Variants of a minibinder against a thiamine-binding protein domain

The starting design is a 70-residue minibinder that lays a strand and a helix against its target, a thiamine-binding protein domain-containing protein from the TACK group.

Target: MGIIIEIAVDPIGTGSTSVGDLIKQAVSVIAKRGYKYQVCAMGTVVELPSLRDIGPLLEDIHEELVKRGVKRIVSVVRIDDRRDKNESIEYKVSRVTQ

Starting design: SLARLRAKVAQAGVDTLDRLQREGVTTATIVLDTDVTRETVRTQIYAPDAQGRIAQVHDLFRTLAEDLRN

Predicted structure:
């Protein structure tokens, strides 16, 4: 029983630091936690075991970017918490593609 | 530290999400804003209300230097 979220991470005012490199680091945090994920054009879709996993993940992402010198970070997370079904990225995509 | 403040702010948001879940609300949006220069963290949560309109159901703003507040 899990949830699906989509995370859009916006590092703000990065100066010369490439935003793409910073997003790679954010994705690396997700990968290191062992979650199934899909990188998309505007964000990253992640399968999480529960709502309680959202906070620690966001904290790790923001801390990683702070360690890399980012002074302002805004993340927007959309949540799909359907408890009456086993949700997966593949299942949700299959429901709308055929 | 700012990390510890961020963790506490995020945990308060989880209680709101748990309540929404018990009420049958299955979708929500979280905004997490970390500002290192101002040493602030803000968490906002938006979800549909009973009429299906998007409402702000959580807004927690904290500074690391809360000892500067009166």
């Amino acid at each position: 029983m899990g949830i699906i979220i989509e995370i859009a991470v916006d590092p703000i005012g990065t100066g010369s630091t490439s935003v793409g490199d910073l997003i790679k680091q954010a994705v690396s945090v997700i990968a290191k936690r062992g979650y199934k994920y899909q990188v998309c054009a505007m964000g990253t879709v992640v399968e999480l075991p529960s709502l309680r996993d959202i906070g620690p993940l966001l904290e790790d992402i923001h801390e990683e970017l702070v360690k890399r010198g980012v002074k302002r970070i805004v993340s927007v997370v959309r949540i799909d918490d359907r408890r009456d079904k086993n949700e997966s990225i593949e299942y949700k995509v299959s429901r709308v593609t055929q | 530290s700012l990390a510890r403040l961020r963790a506490k702010v995020a945990q308060a948001g989880v209680d709101t999400l748990d309540r929404l879940q018990r009420e049958g609300v299955t979708t929500a949006t979280i905004v997490l804003d970390t500002d290192v220069t101002r040493e602030t963290v803000r968490t906002q949560i938006y979800a549909p209300d009973a009429q299906g309109r998007i409402a702000q159901v959580h807004d927690l703003f904290r500074t690391l230097a809360e000892d500067l507040r009166n």

The binder's first strand and its flanking loops pair, backbone to backbone, with target residues Lys71 to Asp81. From that strand, Ile30 and Leu32 reach the target's hydrophobic Ile54, Leu58 and Ile79, while the binder's first helix lies alongside, forming salt bridges to target Arg52 and Glu63. All structures and outcomes here are computed predictions, and none has been confirmed by experiment. Edited positions always belong to the binder.

1. Arginine 6 to tryptophan, with valine 14 to lysine, is predicted to boost binding. Trp6 gives up a salt bridge to target Glu63 but spreads across Glu59, His62, Glu63 and Val66, a helical surface that plausibly suits a broad ring. Lys14 touches target Arg52 as valine does, and binder Asp18 loses its salt bridge there. Both edits enter the working design.

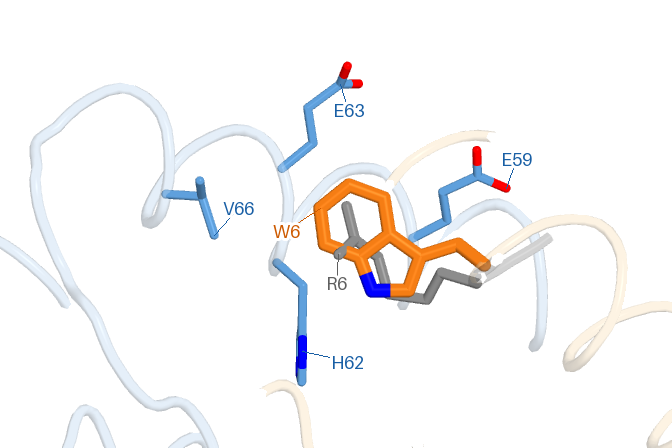
Arginine 6 to tryptophan beside target Glu59, His62, Glu63 and Val66, with the old side chain gray, the new orange and the target blue. Each close-up shows one of several predicted models, with close polar atoms joined by dashes; some don't hold up in repeat predictions, and the text doesn't count them.

2. Isoleucine 30 to valine and threonine 37 to valine are predicted to diminish binding sharply. Val30 loses both the packing against target Ile54 and Ile79 and the backbone hydrogen bond to Val77, and the binder shifts. Since Thr37 only grazes the target, the shortening at 30 is the likelier cause.

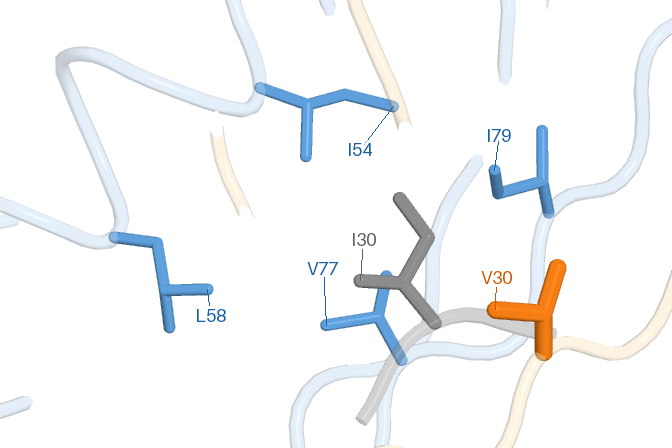
Isoleucine 30 to valine among target Ile54, Leu58, Val77 and Ile79.

3. Lysine 14 to serine plus leucine 17 to lysine greatly diminishes predicted binding. Ser14 no longer reaches target Arg52. Lys17 leaves target Ile79 for Leu51 and brings a positive charge near Arg52, probably trading hydrophobic packing for repulsion.

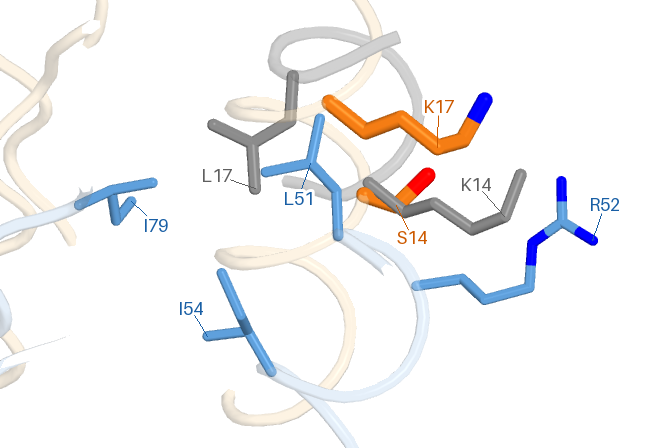
Leucine 17 to lysine and lysine 14 to serine near target Leu51, Arg52 and Ile79.

4. With threonine 27 to isoleucine and alanine 28 to valine, binding is predicted to diminish. Val28 adds packing against target Ile79, but Ile27 has no hydroxyl to hydrogen-bond to that residue's backbone, which may cost more than the packing returns.

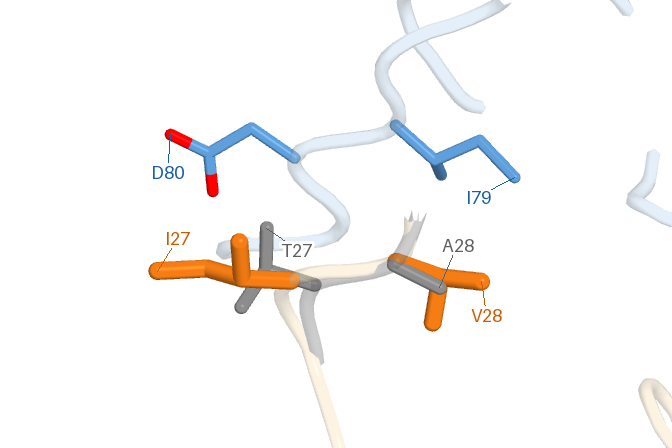
Alanine 28 to valine and threonine 27 to isoleucine beside target Ile79 and Asp80.

5. Threonine 29 to lysine with leucine 32 to lysine is predicted to diminish binding severely. This candidate cannot be placed reliably, so its contacts are unknown. Leu32 normally rests against target Leu58 and His62, where a charge would presumably be costly to bury.

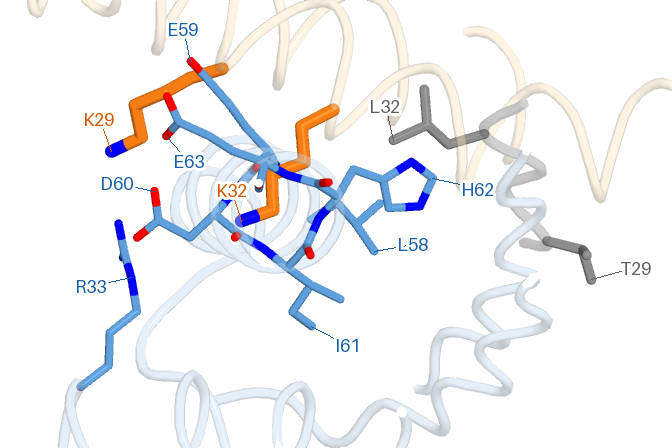
Leucine 32 to lysine and threonine 29 to lysine, overlaid on the working design's pose near target Leu58 and His62.

6. Changing threonine 26 to aspartate and threonine 29 to phenylalanine diminishes predicted binding. Phe29 gains contact with target Arg78. Asp26 keeps its backbone bond to target Asp81 but stops packing against it, perhaps because the two carboxylates repel.

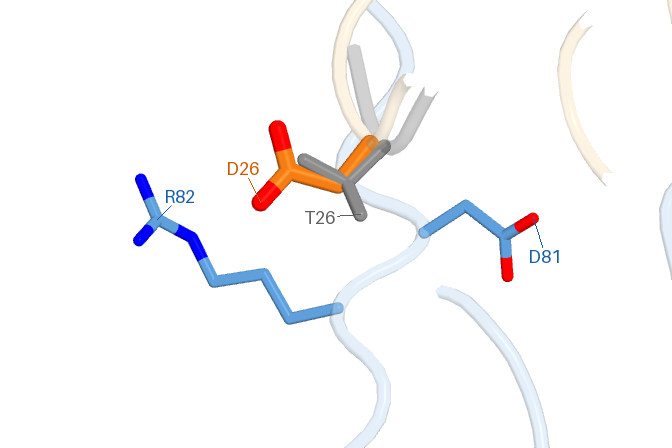
Threonine 26 to aspartate beside target Asp81 and Arg82.

7. Leucine 32 to serine and valine 36 to tyrosine are predicted to diminish binding. Ser32 keeps the strand pairing but lets go of target Leu58 and His62, and binder Ile30 loses target Ile54. A new hydrogen bond from Tyr36 to target His62 apparently cannot make up for the lost packing.

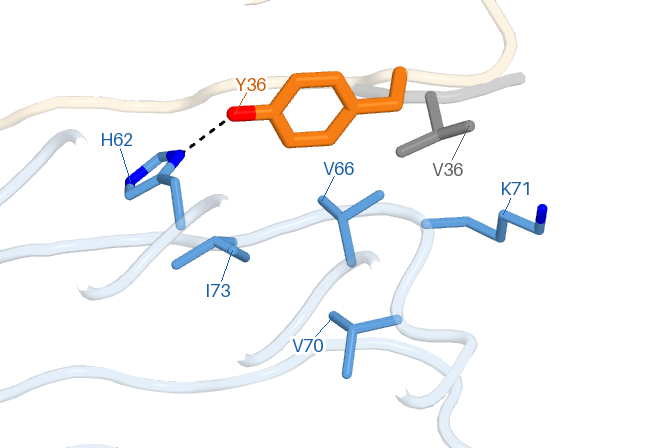
Valine 36 to tyrosine near target His62, Val66 and Lys71.

8. Glutamine 21 to tryptophan, paired with aspartate 35 to tyrosine, diminishes modelled binding. Trp21 covers target Leu51, Asp81 and Arg83, exchanging the hydrogen bond to Asp81 for a backbone one with Arg83. Tyr35 still touches target Arg72 but no longer complements its charge. Either polar loss could matter.

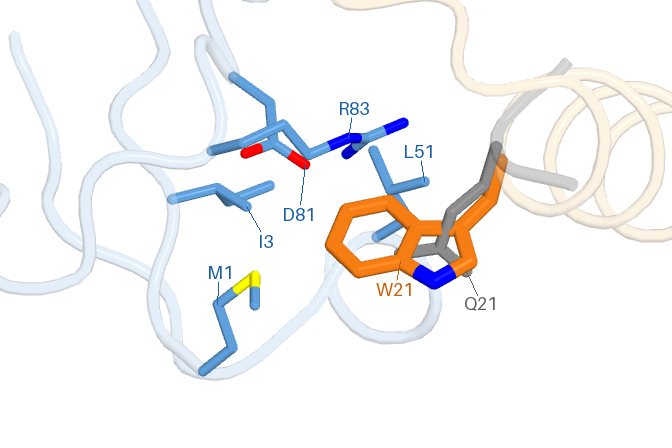
Glutamine 21 to tryptophan near target Leu51, Asp81 and Arg83.

9. Threonine 29 to lysine with aspartate 33 to serine is predicted to diminish binding steeply. Lys29 picks up target Val76, while Ser33 forfeits the salt bridge to target Arg72 and most of the contact with Val74. The missing ion pair is a plausible cause, though Lys29, shared with candidate 5, may contribute.

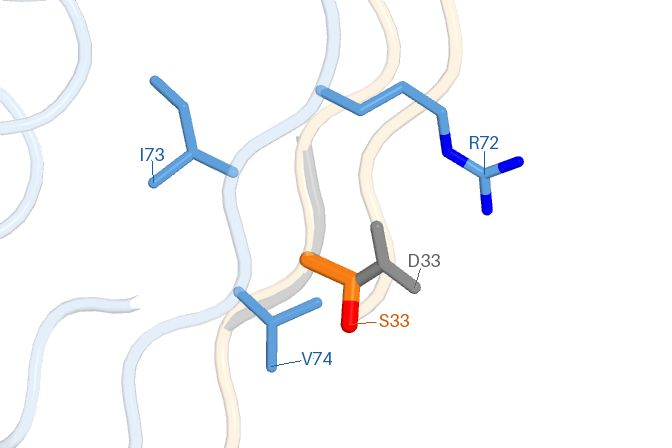
Aspartate 33 to serine beside target Arg72, Ile73 and Val74.

10. After threonine 26 to methionine and valine 36 to glutamine, predicted binding is far weaker. Both loop positions keep their backbone bonds, and Gln36 retains valine's partners. Met26, however, no longer lies against target Asp81 and Arg82, and binder Thr27 loses its bond to target Ile79, suggesting that this end of the strand loosens.

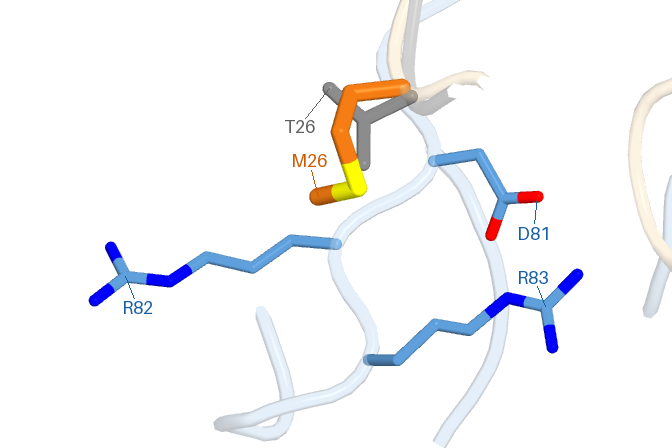
Threonine 26 to methionine beside target Asp81, Arg82 and Arg83.

11. Isoleucine 30 to histidine and threonine 37 to aspartate are predicted to diminish binding greatly. Asp37 gains contact with target Lys71, but His30 keeps only the backbone bond to target Val77. Its polar ring seems ill suited to the hydrophobic patch around target Ile54 and Ile79.

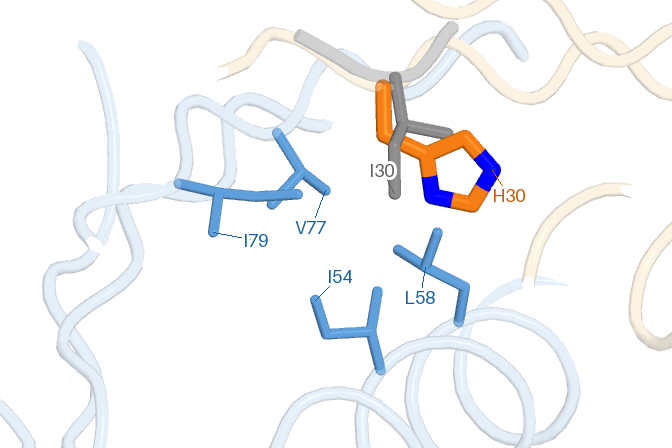
Isoleucine 30 to histidine among target Ile54, Leu58, Val77 and Ile79.

12. Tryptophan 6 to alanine plus threonine 26 to aspartate diminishes predicted binding. Ala6 is too short to cover the target helix from Glu59 to Val66, and Asp26 again loses packing against target Asp81. Because Asp26 also appears in the weaker candidate 6, the ring's share of the loss is uncertain.

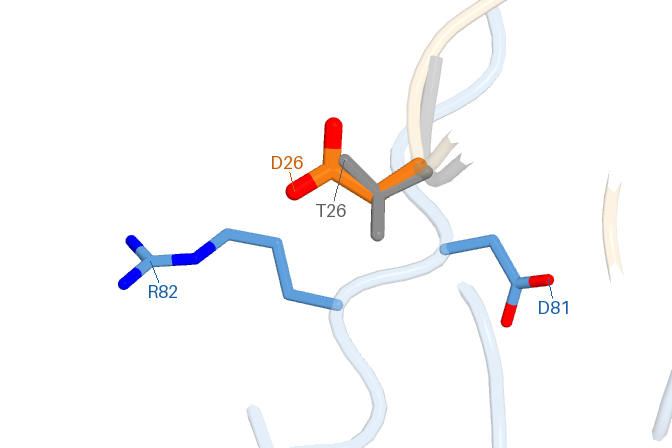
Threonine 26 to aspartate next to target Asp81 and Arg82.

13. Leucine 17 to alanine with valine 31 to glutamate is predicted to diminish binding sharply. Ala17 touches target Leu51 instead of Ile79, and binder Gln21 loses target Leu51 and Asp81. Glu31 sets a charge against the target's nonpolar Val74. Both edits may hurt, despite a restored salt bridge between binder Asp18 and target Arg52.

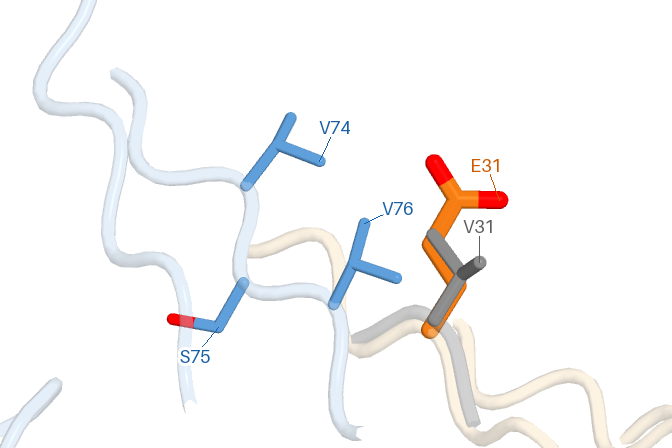
Valine 31 to glutamate beside target Val74, Ser75 and Val76.

14. With glutamine 21 to tyrosine and alanine 28 to phenylalanine, binding is expected to diminish. Both rings meet target Leu51, with Tyr21 also reaching target Arg83 and Phe28 target Ile79. Yet hydrogen bonds from binder positions 21 and 27 to target Asp81 and Ile79 disappear, and the added bulk seems a poor substitute.

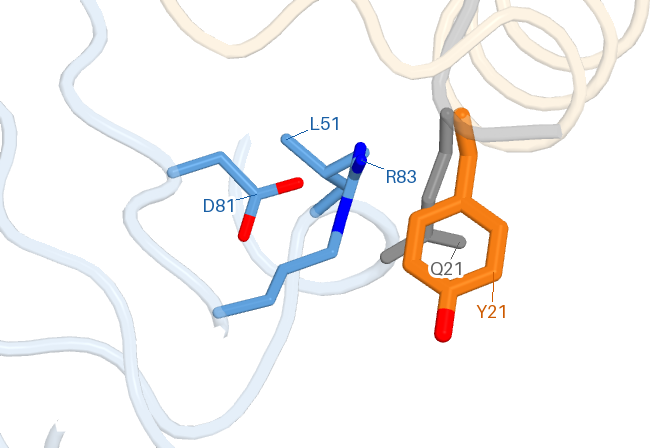
Glutamine 21 to tyrosine near target Leu51, Asp81 and Arg83.

15. Aspartate 18 to leucine and isoleucine 30 to leucine are predicted to boost binding. Whereas Asp18 has no stable partner, Leu18 settles against target Leu51 and Arg52, and binder Leu17 regains Leu51. Leu30 keeps its backbone bond to target Val77 and packs there instead of against Ile54 and Ile79, while binder Val31 gains target Val76. Broader hydrophobic contact may explain the gain, though neither edit is tested alone. Both join the working design.

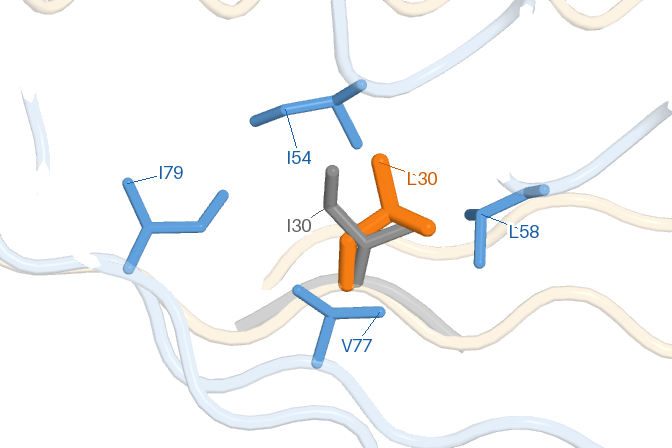
Isoleucine 30 to leucine among target Ile54, Leu58, Val77 and Ile79.

16. Threonine 34 to tyrosine with valine 36 to tryptophan diminishes predicted binding. Tyr34 loses threonine's hydrogen bond to target His62. Both new rings touch target Val66, while binder Trp6 loses target His62, Glu63 and Val66, as though the aromatics compete for one surface.

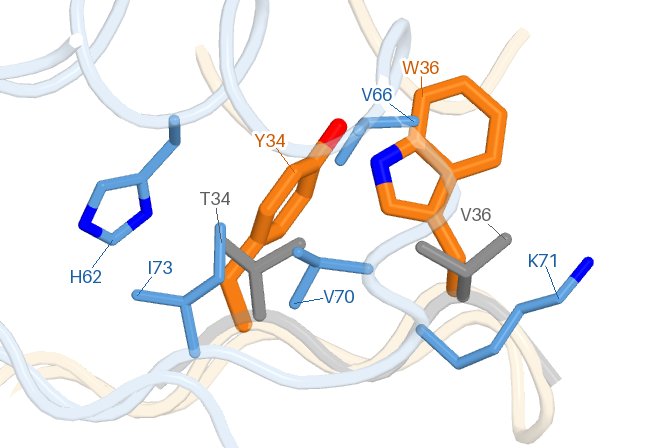
Threonine 34 to tyrosine and valine 36 to tryptophan near target His62, Val66 and Lys71.

17. Threonine 26 to histidine and valine 36 to glutamate are predicted to diminish binding. Their own contacts do not explain this: all persist, and His26 adds a hydrogen bond to the backbone of target Asp81. The cost may be indirect, as binder Trp6 loses target Glu63 and Val66, and binder Thr27 its bond to target Ile79.

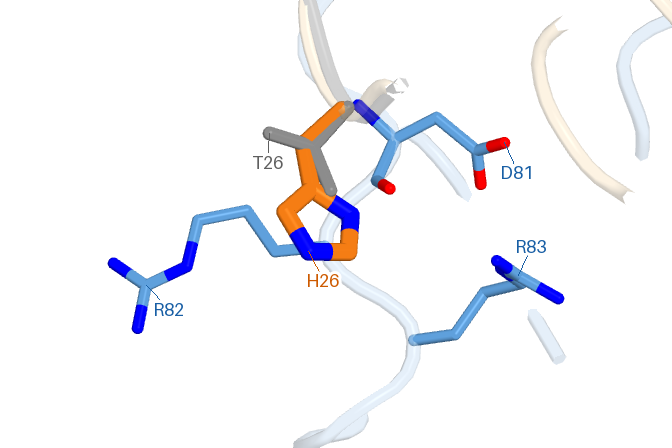
Threonine 26 to histidine beside target Asp81, Arg82 and Arg83.

18. Changing lysine 14 to tryptophan and threonine 29 to methionine diminishes modelled binding. Trp14 moves from target Arg52 to Ile54 and Gly55, Met29 takes over target Val76 from binder Val31, and binder Trp6 loses target Val66. The larger side chains seem mostly to redistribute contact.

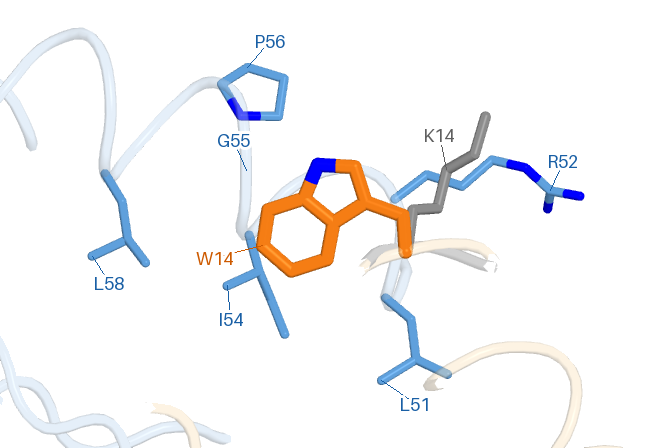
Lysine 14 to tryptophan near target Arg52, Ile54 and Gly55.

19. Alanine 28 to leucine with leucine 30 to lysine is predicted to diminish binding severely. No dependable binding arrangement emerges. Lysine would bring a charge to the hydrophobic site at target Val77, and Leu28 might crowd target Ile79, but both ideas are inferred from the working design.

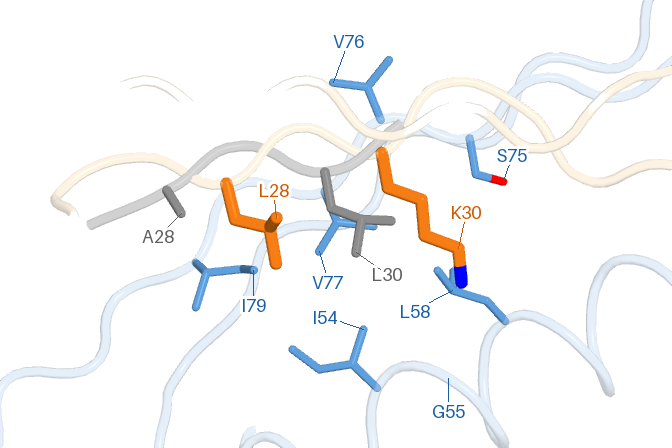
Leucine 30 to lysine and alanine 28 to leucine, overlaid on the working design's pose near target Ile54, Val77 and Ile79.

The best design overall is candidate 15, which carries Trp6, Lys14, Leu18 and Leu30 and is predicted to bind far better than the start, with a confidently modelled interface.

Final design: SLARLWAKVAQAGKDTLLRLQREGVTTATLVLDTDVTRETVRTQIYAPDAQGRIAQVHDLFRTLAEDLRN

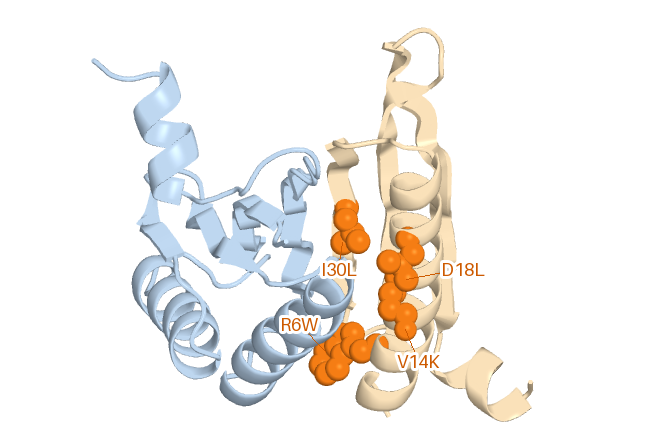
The final complex, with the target pale blue, the binder pale orange and side chains that differ from the start as orange spheres.

The predictions favor a binder that pairs along the target strand and packs hydrophobic side chains beside it. On the binder's strand, that means leucine or isoleucine at 30 and leucine at 32, facing the patch around target Leu58 and Val77. On its helix, they favor Trp6 over target His62 and Val66, with Lys14, Leu17 and Leu18 around target Leu51 and Arg52. The preferred polar links run from binder Gln21, Thr27, Asp33 and Thr34 to target Asp81, the Ile79 backbone, Arg72 and His62, respectively.

Because the edits come in pairs, single-position preferences remain inferences. With that caution, the predictions favor keeping binder Thr26, Ala28, Thr29 and Val36 compact, and they argue against shortened or charged side chains at 17, 30 and 32, or bulky replacements that sacrifice a hydrogen bond.